# A nanobody against a Spirochaetota molybdopterin oxidoreductase

The binder covers the end of a helix, an adjoining strand and a long loop on a molybdopterin oxidoreductase from Spirochaetota, a surface mixing hydrophobic and charged side chains. All structures and binding outcomes here are computed, not measured.

Target sequence, possibly a single domain: MNGGRQSEGRELVCIACPVGCRLRVFQEQGEIRVQGNQCEKGDTYGREELLAPRRVVTATVRLAGSALRRLPVKTHRPLPREHITALLTEASRLEVQAPVARGQVLLGDFLGTGVDLVATRTVPAYDR

Starting nanobody: QVQLVESGGRLVQTGGSLRLSCAASGDTSSVYATGWFRQAPGKEREFVAAINSNGSITYYADSVAGRFTISRDNAKNTVALQMNSLKPEDTAIYYCAARVSPRWGAPYDYWGQGTQVTVSS

Predicted complex (target, then binder):
């Protein structure tokens, strides 16, 4: 089973034009840099590959033992876009028993990405 | 080392109910989650349900959600699967399994021998 892949400072072959430049894409002083491109398309291509979208994912999961029946949850840090559907599928299959503490981990280290799904609020049990 | 023993499998009619039990022994404090899997003849083993060690999180396959309930009794080191509204498609050998790792997606480390559930039409 593969965890998520995370990489900074990648080497790529540009496919944006027939030259096929070998690119090095990295972050320096907070800026994205592309080296090795011989045209503007290679710079754009390299930036887009390094900036692969990540998003904080929010959802609700089933909650038992409280007046509230759905528990709001989120990822504690941005998750690679390729894993969002899988995370939401797993979340749809969870049930959490109150009481719940804000920040409680519900799915840990999802698929080896280092990203947790956590509760966004504290919910007491409804009968004490 | 953790040992798991299932019990409670038998023949029931469609629409009936059945409760399976999994008794755990050995180093049970190392277990993060206990779950049920099932395997029908000629099919791959599939996940059914799981519960974490303190009982605060349960998780169900879509095919059984709303019909099956997993629970645990930590004083007795048992995990139960209550199966309601049984269908012929639920016919399988049911296995109890335990997972040490808290990582979502990690494999289950210990397995029971299985208990046969048969649902007649």
């Amino acid at each position: 089973m593969n965890g998520g892949r995370q990489s900074e400072g990648r080497e790529l072959v540009c496919i944006a034009c027939p030259v096929g430049c070998r690119l090095r894409v990295f972050q320096e002083q907070g800026e994205i840099r592309v080296q090795g491109n011989q045209c503007e398309k290679g710079d754009t291509y390299g930036r887009e590959e390094l900036l692969a979208p990540r998003r904080v994912v929010t959802a609700t999961v089933r909650l038992a033992g409280s007046a509230l029946r759905r528990l709001p949850v989120k990822t504690h840090r941005p998750l690679p876009r390729e894993h969002i559907t899988a995370l939401l599928t797993e979340a749809s299959r969870l049930e959490v028993q109150a009481p719940v503490a804000r920040g409680q981990v519900l799915l840990g280290d999802f698929l080896g990405t280092g990203v947790d799904l956590v509760a966004t609020r504290t919910v007491p049990a409804y009968d004490r | 080392q953790v040992q798991l023993v299932e019990s409670g499998g038998r023949l029931v009619q469609t629409g009936g109910s059945l409760r399976l039990s999994c008794a755990a022994s050995g180093d049970t404090s190392s277990v993060y989650a206990t779950g049920w899997f099932r395997q029908a003849p000629g099919k791959e083993r599939e996940f059914v349900a799981a519960i974490n060690s303190n009982g605060s999180i349960t998780y169900y396959a879509d095919s059984v959600a709303g019909r099956f309930t997993i629970s645990r009794d930590n004083a007795k080191n048992t995990v139960a699967l209550q199966m309601n509204s049984l269908k012929p498609e639920d016919t399988a050998i049911y296995y109890c399994a335990a997972r040490v790792s808290p990582r979502w997606g990690a494999p289950y480390d210990y397995w029971g021998q299985g208990t046969q559930v048969t649902v007649s039409s």

Numbering runs sequentially along each chain, without an antibody scheme. The binder's CDR2 and adjacent framework form backbone hydrogen bonds with target Arg93, Glu95 and Gln97, while CDR3 lies against the loop around target Gly108. Each mutant is built on, and compared with, the current lead, meaning the best design so far.

## The strand and its neighbouring loop

For isoleucine 57 to proline, the predicted outcome is a loss of affinity. Binder Ile57 rests on target Leu106, and proline adds contacts with Leu94 and Val96. However, binder Ser56 rearranges its hydrogen bonding to target Gln97, and binder Trp104 loses its bond to target Glu90. The rigid ring probably suits this strand pairing poorly.

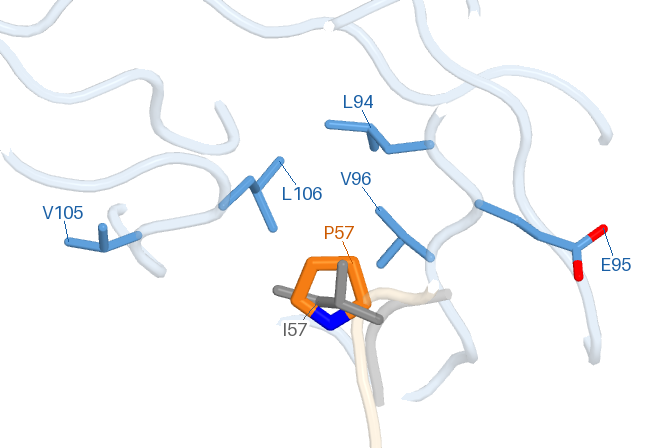
Isoleucine 57 to proline, with the old side chain gray, the new one orange, and target residues including Leu94, Val96 and Leu106 blue. Here and below, any dashes link polar atoms that lie close in one sampled model; only those that persist from model to model count as bonds in the text.

If proline 102 to tyrosine is introduced, binding is predicted to improve. Proline only grazes target Gly108, whereas tyrosine lies against Val105, Gly108 and Asp109 and hydrogen-bonds to Asp116. The broad ring seems to cover loop surface that proline leaves unused. This mutant becomes the current lead.

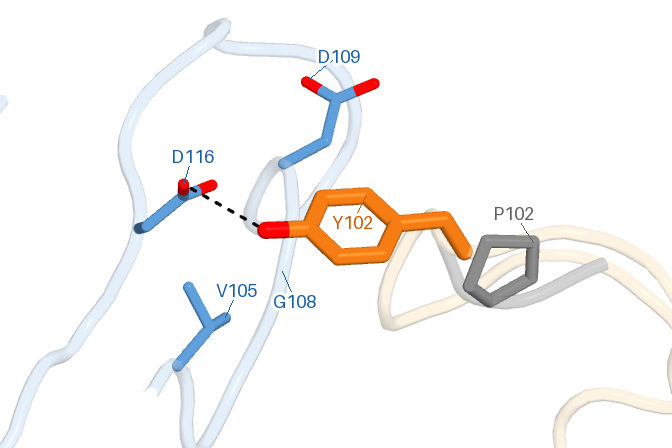
Proline 102 to tyrosine, beside target Val105, Gly108, Asp109 and Asp116.

Isoleucine 57 to proline, now alongside Tyr102, may render the binder far less potent, according to the prediction. No reliable bound arrangement emerges to compare with isoleucine's contact on target Leu106, though backbone strain is again plausible.

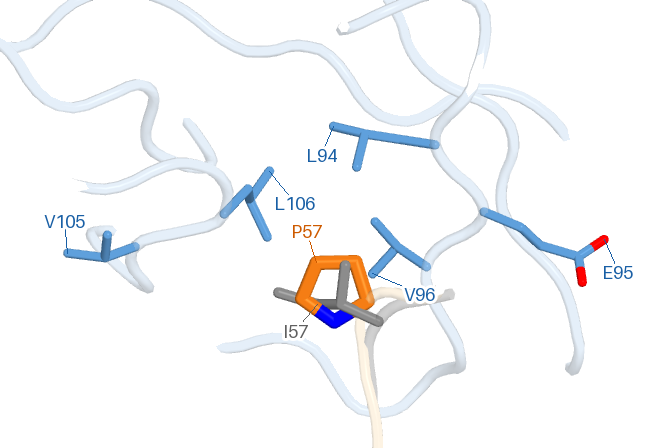
Isoleucine 57 to proline, near target Leu94, Val96 and Leu106.

## From the helix end to the loop

For tyrosine 59 to lysine, the predicted outcome is a large loss of affinity. In the starting complex, binder Tyr59 hydrogen-bonds to target Glu90 and leans on Arg93 and Leu94. Lysine might seem a natural partner for the glutamate, but this mutant cannot be placed confidently, so the cause remains unclear.

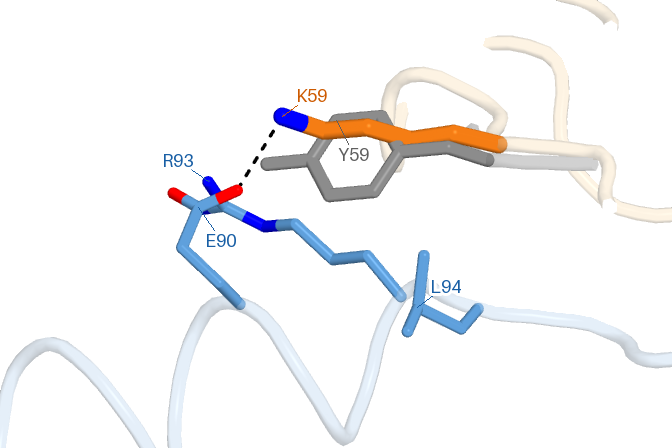
Tyrosine 59 to lysine, by target Glu90, Arg93 and Leu94.

If isoleucine 57 to methionine, threonine 58 to tyrosine and tyrosine 102 to isoleucine are introduced together, binding is expected to weaken sharply. Met57 adds a contact with target Leu94 and Tyr58 one with Gln97, but Ile102 only brushes Gly108. Binder Tyr59 also shifts from target Glu90 and Arg93 toward Leu106 and Leu107. Losing the ring at 102 is a likely contributor, although the three effects cannot be separated.

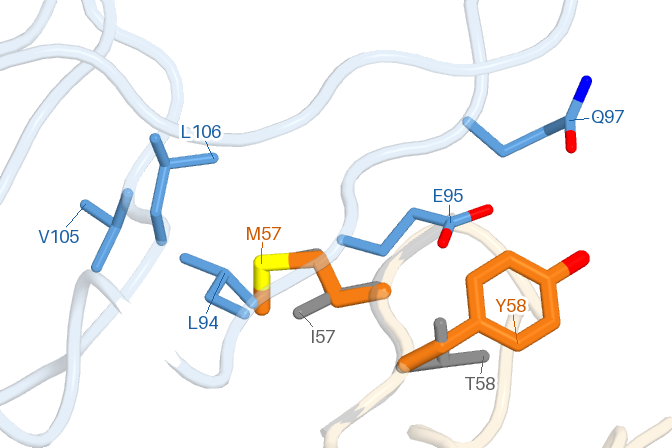
Isoleucine 57 to methionine and threonine 58 to tyrosine, with target Leu94, Glu95, Gln97 and Leu106.

Arginine 103 to tyrosine may leave the binder much less potent in the model. In the current lead, Arg103 touches target Asp109 and Gly112 and forms a salt bridge with Asp109. Tyrosine keeps both contacts and adds Leu111, but carries no charge. The extra packing apparently cannot replace the ion pair.

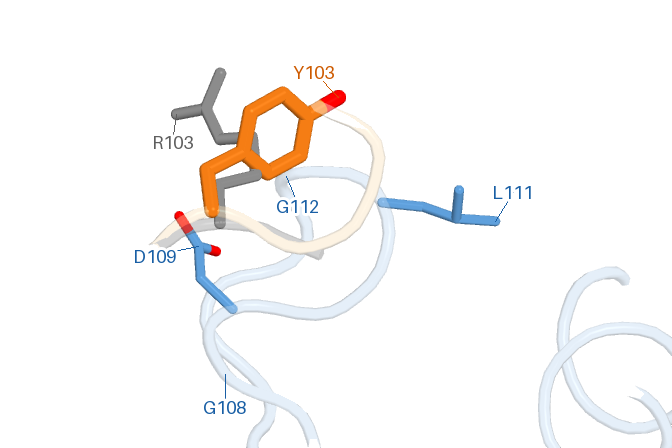
Arginine 103 to tyrosine, against target Asp109, Leu111 and Gly112.

## CDR2 beside target Leu106 and Gln97

For isoleucine 57 to histidine, the prediction is a large loss of affinity. The model finds no convincing way to dock this mutant. A polar ring is presumably a poor replacement for an aliphatic side chain against target Leu106.

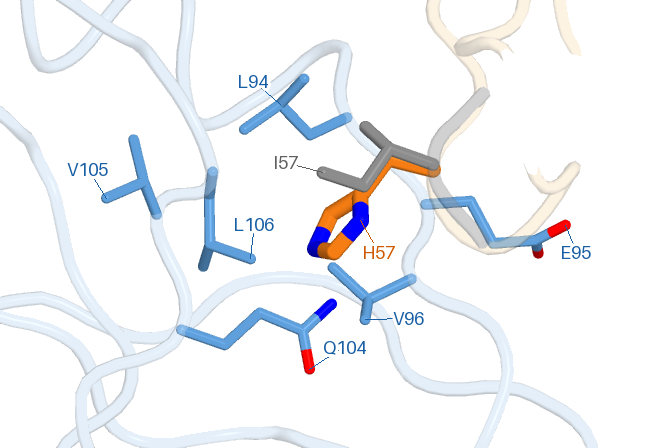
Isoleucine 57 to histidine, overlaid on the earlier design's pose near target Leu94, Val96 and Leu106.

If serine 56 to glycine is introduced, predicted binding weakens greatly. The backbone hydrogen bond to target Gln97 survives, so the contacts do not explain the drop. Glycine might make this part of CDR2 too flexible.

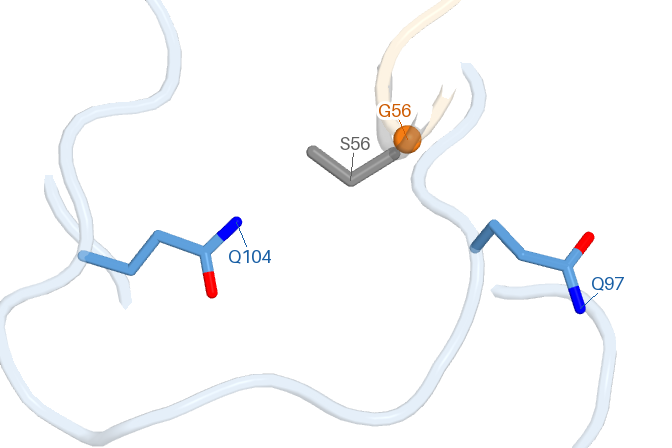
Serine 56 to glycine, near target Gln97 and Gln104.

Serine 56 to phenylalanine may make the binder far less potent, by the same computation. The backbone bond again persists, and the ring even adds contact with target Gln97. With both smaller and larger replacements faring badly, serine may help shape CDR2 itself.

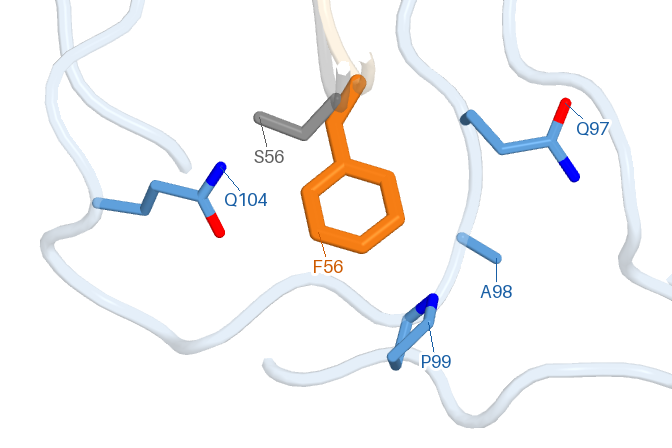
Serine 56 to phenylalanine, beside target Gln97, Ala98, Pro99 and Gln104.

## CDR3 along the target loop

For tyrosine 102 to leucine, the predicted outcome is a large loss of affinity. Leucine gives up target Val105, Asp109 and Asp116 and scarcely reaches Gly108, much like proline and isoleucine. Hydrophobicity alone seems insufficient without the reach of an aromatic ring.

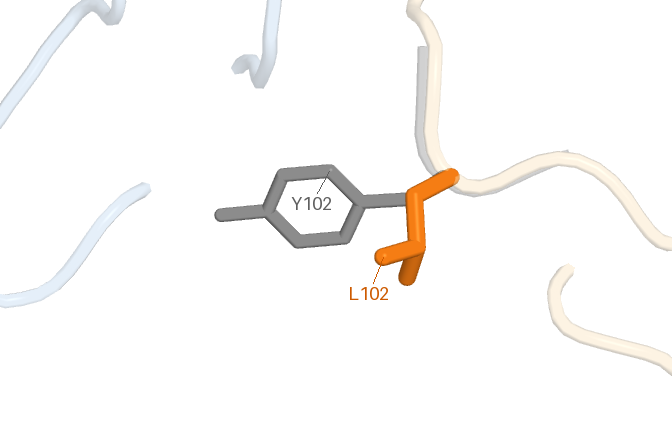
Tyrosine 102 to leucine, with the old binder overlaid on the new pose and no target residue close enough to draw.

If tryptophan 104 to asparagine is introduced, binding is expected to become much weaker. Asparagine retains the backbone bonds to target Gly108 and Leu111 and still touches Leu107 and Phe110, but loses both the packing and the hydrogen bond with Glu90. The large indole probably matters because it bridges the target's loop and helix.

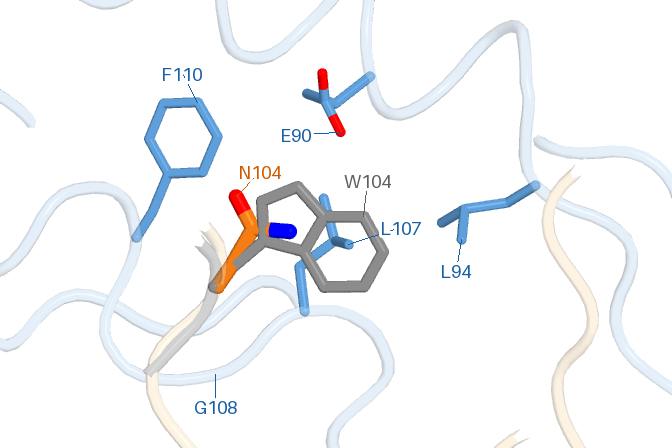
Tryptophan 104 to asparagine, among target Glu90, Leu94, Leu107 and Phe110.

Arginine 103 to asparagine may render the binder less potent, the model suggests. Asparagine still touches target Asp109 and hydrogen-bonds to the Gly112 backbone, but the salt bridge disappears. That new bond may explain why the penalty is milder than with tyrosine.

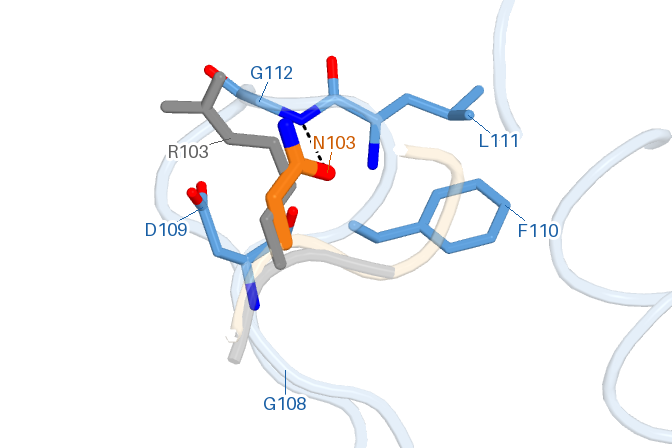
Arginine 103 to asparagine, near target Asp109, Leu111 and Gly112.

## Around the target's acidic residues

For glycine 55 to asparagine, isoleucine 57 to valine and threonine 58 to arginine together, the predicted outcome is a gain of affinity. Asn55, like glycine, hardly meets target Gln97, and Val57 preserves the Leu106 contact. Arg58 keeps threonine's backbone bond to target Glu95, adds packing and a salt bridge there, and hydrogen-bonds to Gln97. Arginine is the likeliest contributor, but no substitution is tested alone. All three enter the current lead.

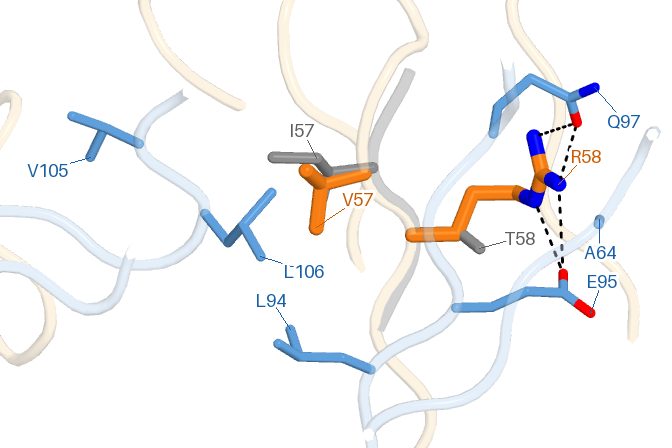
Threonine 58 to arginine and isoleucine 57 to valine, with target Glu95, Gln97 and Leu106.

If arginine 58 to glutamate is introduced, binding is predicted to weaken severely. No trustworthy complex is obtained. The substitution removes the salt-bridge partner of target Glu95 and would put like charges together, so repulsion is a reasonable inference.

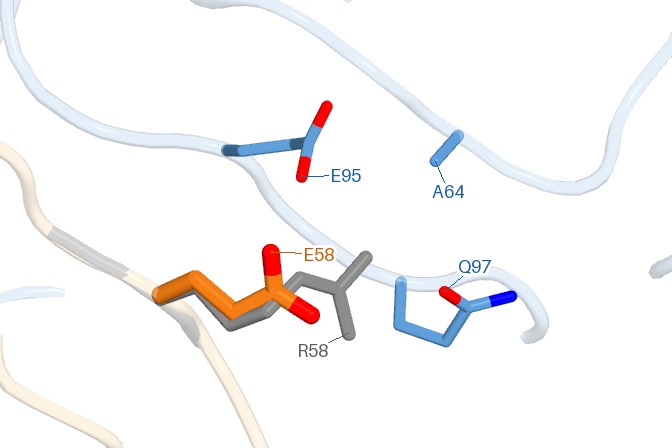
Arginine 58 to glutamate, overlaid on the earlier design's pose near target Ala64, Glu95 and Gln97.

Tyrosine 102 to tryptophan may leave predicted potency about equal to the current lead's. Tryptophan covers target Gly108, Asp109 and Asp116, without the Val105 contact or the hydrogen bond to Asp116. Aromatic coverage therefore seems more important than that particular bond. Tyr102 stays.

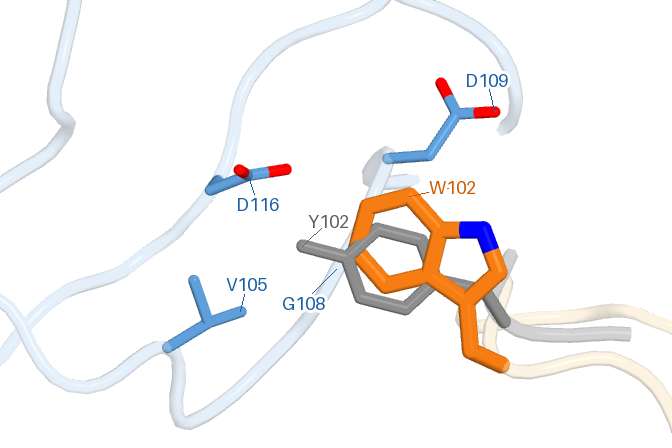
Tyrosine 102 to tryptophan, beside target Val105, Gly108, Asp109 and Asp116.

For tyrosine 59 to lysine on this newer background, the predicted outcome is a gain of affinity. Here Tyr59 no longer engages target Glu90, instead touching Leu94 and Leu107 and hydrogen-bonding to the Leu106 backbone. Lysine forms a salt bridge with Glu90 and lies along Arg93 and Leu94, while binder Trp104 also picks up target Leu94. Since the same substitution fared badly earlier, its benefit probably depends on the changes at 55, 57 and 58. This mutant becomes the current lead.

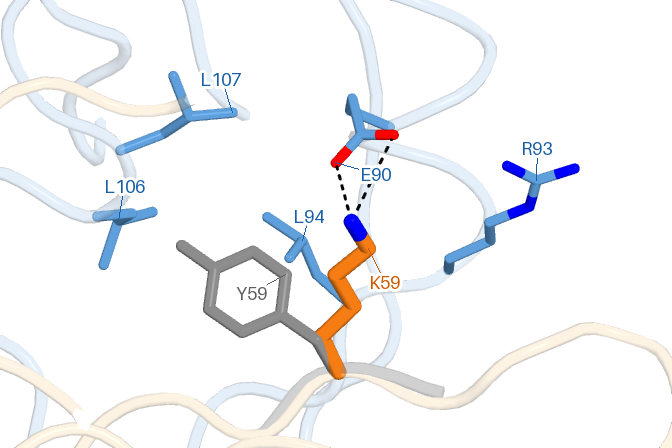
Tyrosine 59 to lysine, among target Glu90, Arg93, Leu94, Leu106 and Leu107.

## The whole interface

That last mutant is the best overall, carrying Asn55, Val57, Arg58, Lys59 and Tyr102. It is confidently modelled and predicted to bind far better than the starting nanobody.

Final sequence: QVQLVESGGRLVQTGGSLRLSCAASGDTSSVYATGWFRQAPGKEREFVAAINSNNSVRKYADSVAGRFTISRDNAKNTVALQMNSLKPEDTAIYYCAARVSYRWGAPYDYWGQGTQVTVSS

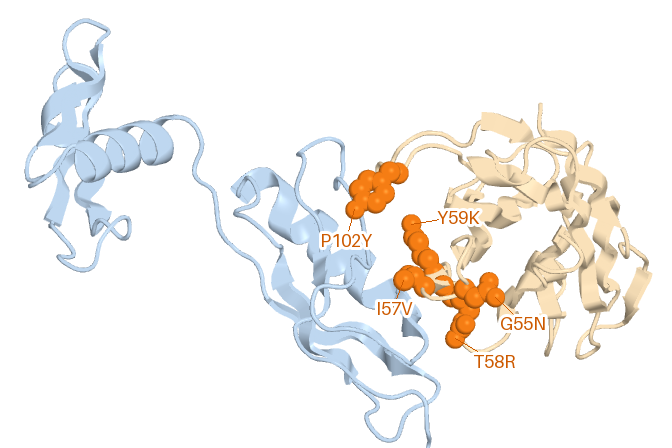
The final complex, with the target pale blue, the binder pale orange and side chains that differ from the start as orange spheres.

On the strand and helix, the predictions favor backbone pairing through binder positions 56, 58 and 60, supported by complementary charges. Binder Arg58 meets target Glu95, and binder Asp62 meets target Arg93. Lys59 suits target Glu90, but only in the remodelled CDR2. Position 56 does best as serine, and 57 as a branched aliphatic residue against target Leu106.

On the loop, they favor tyrosine or tryptophan at binder position 102, and tryptophan at 104 to span target Glu90, Leu94, Leu107 and Phe110. Arginine is preferred at 103 beside target Asp109, although the final model shows packing there without the salt bridge.

The predictions argue against glycine or phenylalanine at 56, proline or histidine at 57, glutamate at 58, aliphatic residues at 102, neutral replacements at 103 and a small polar side chain at 104.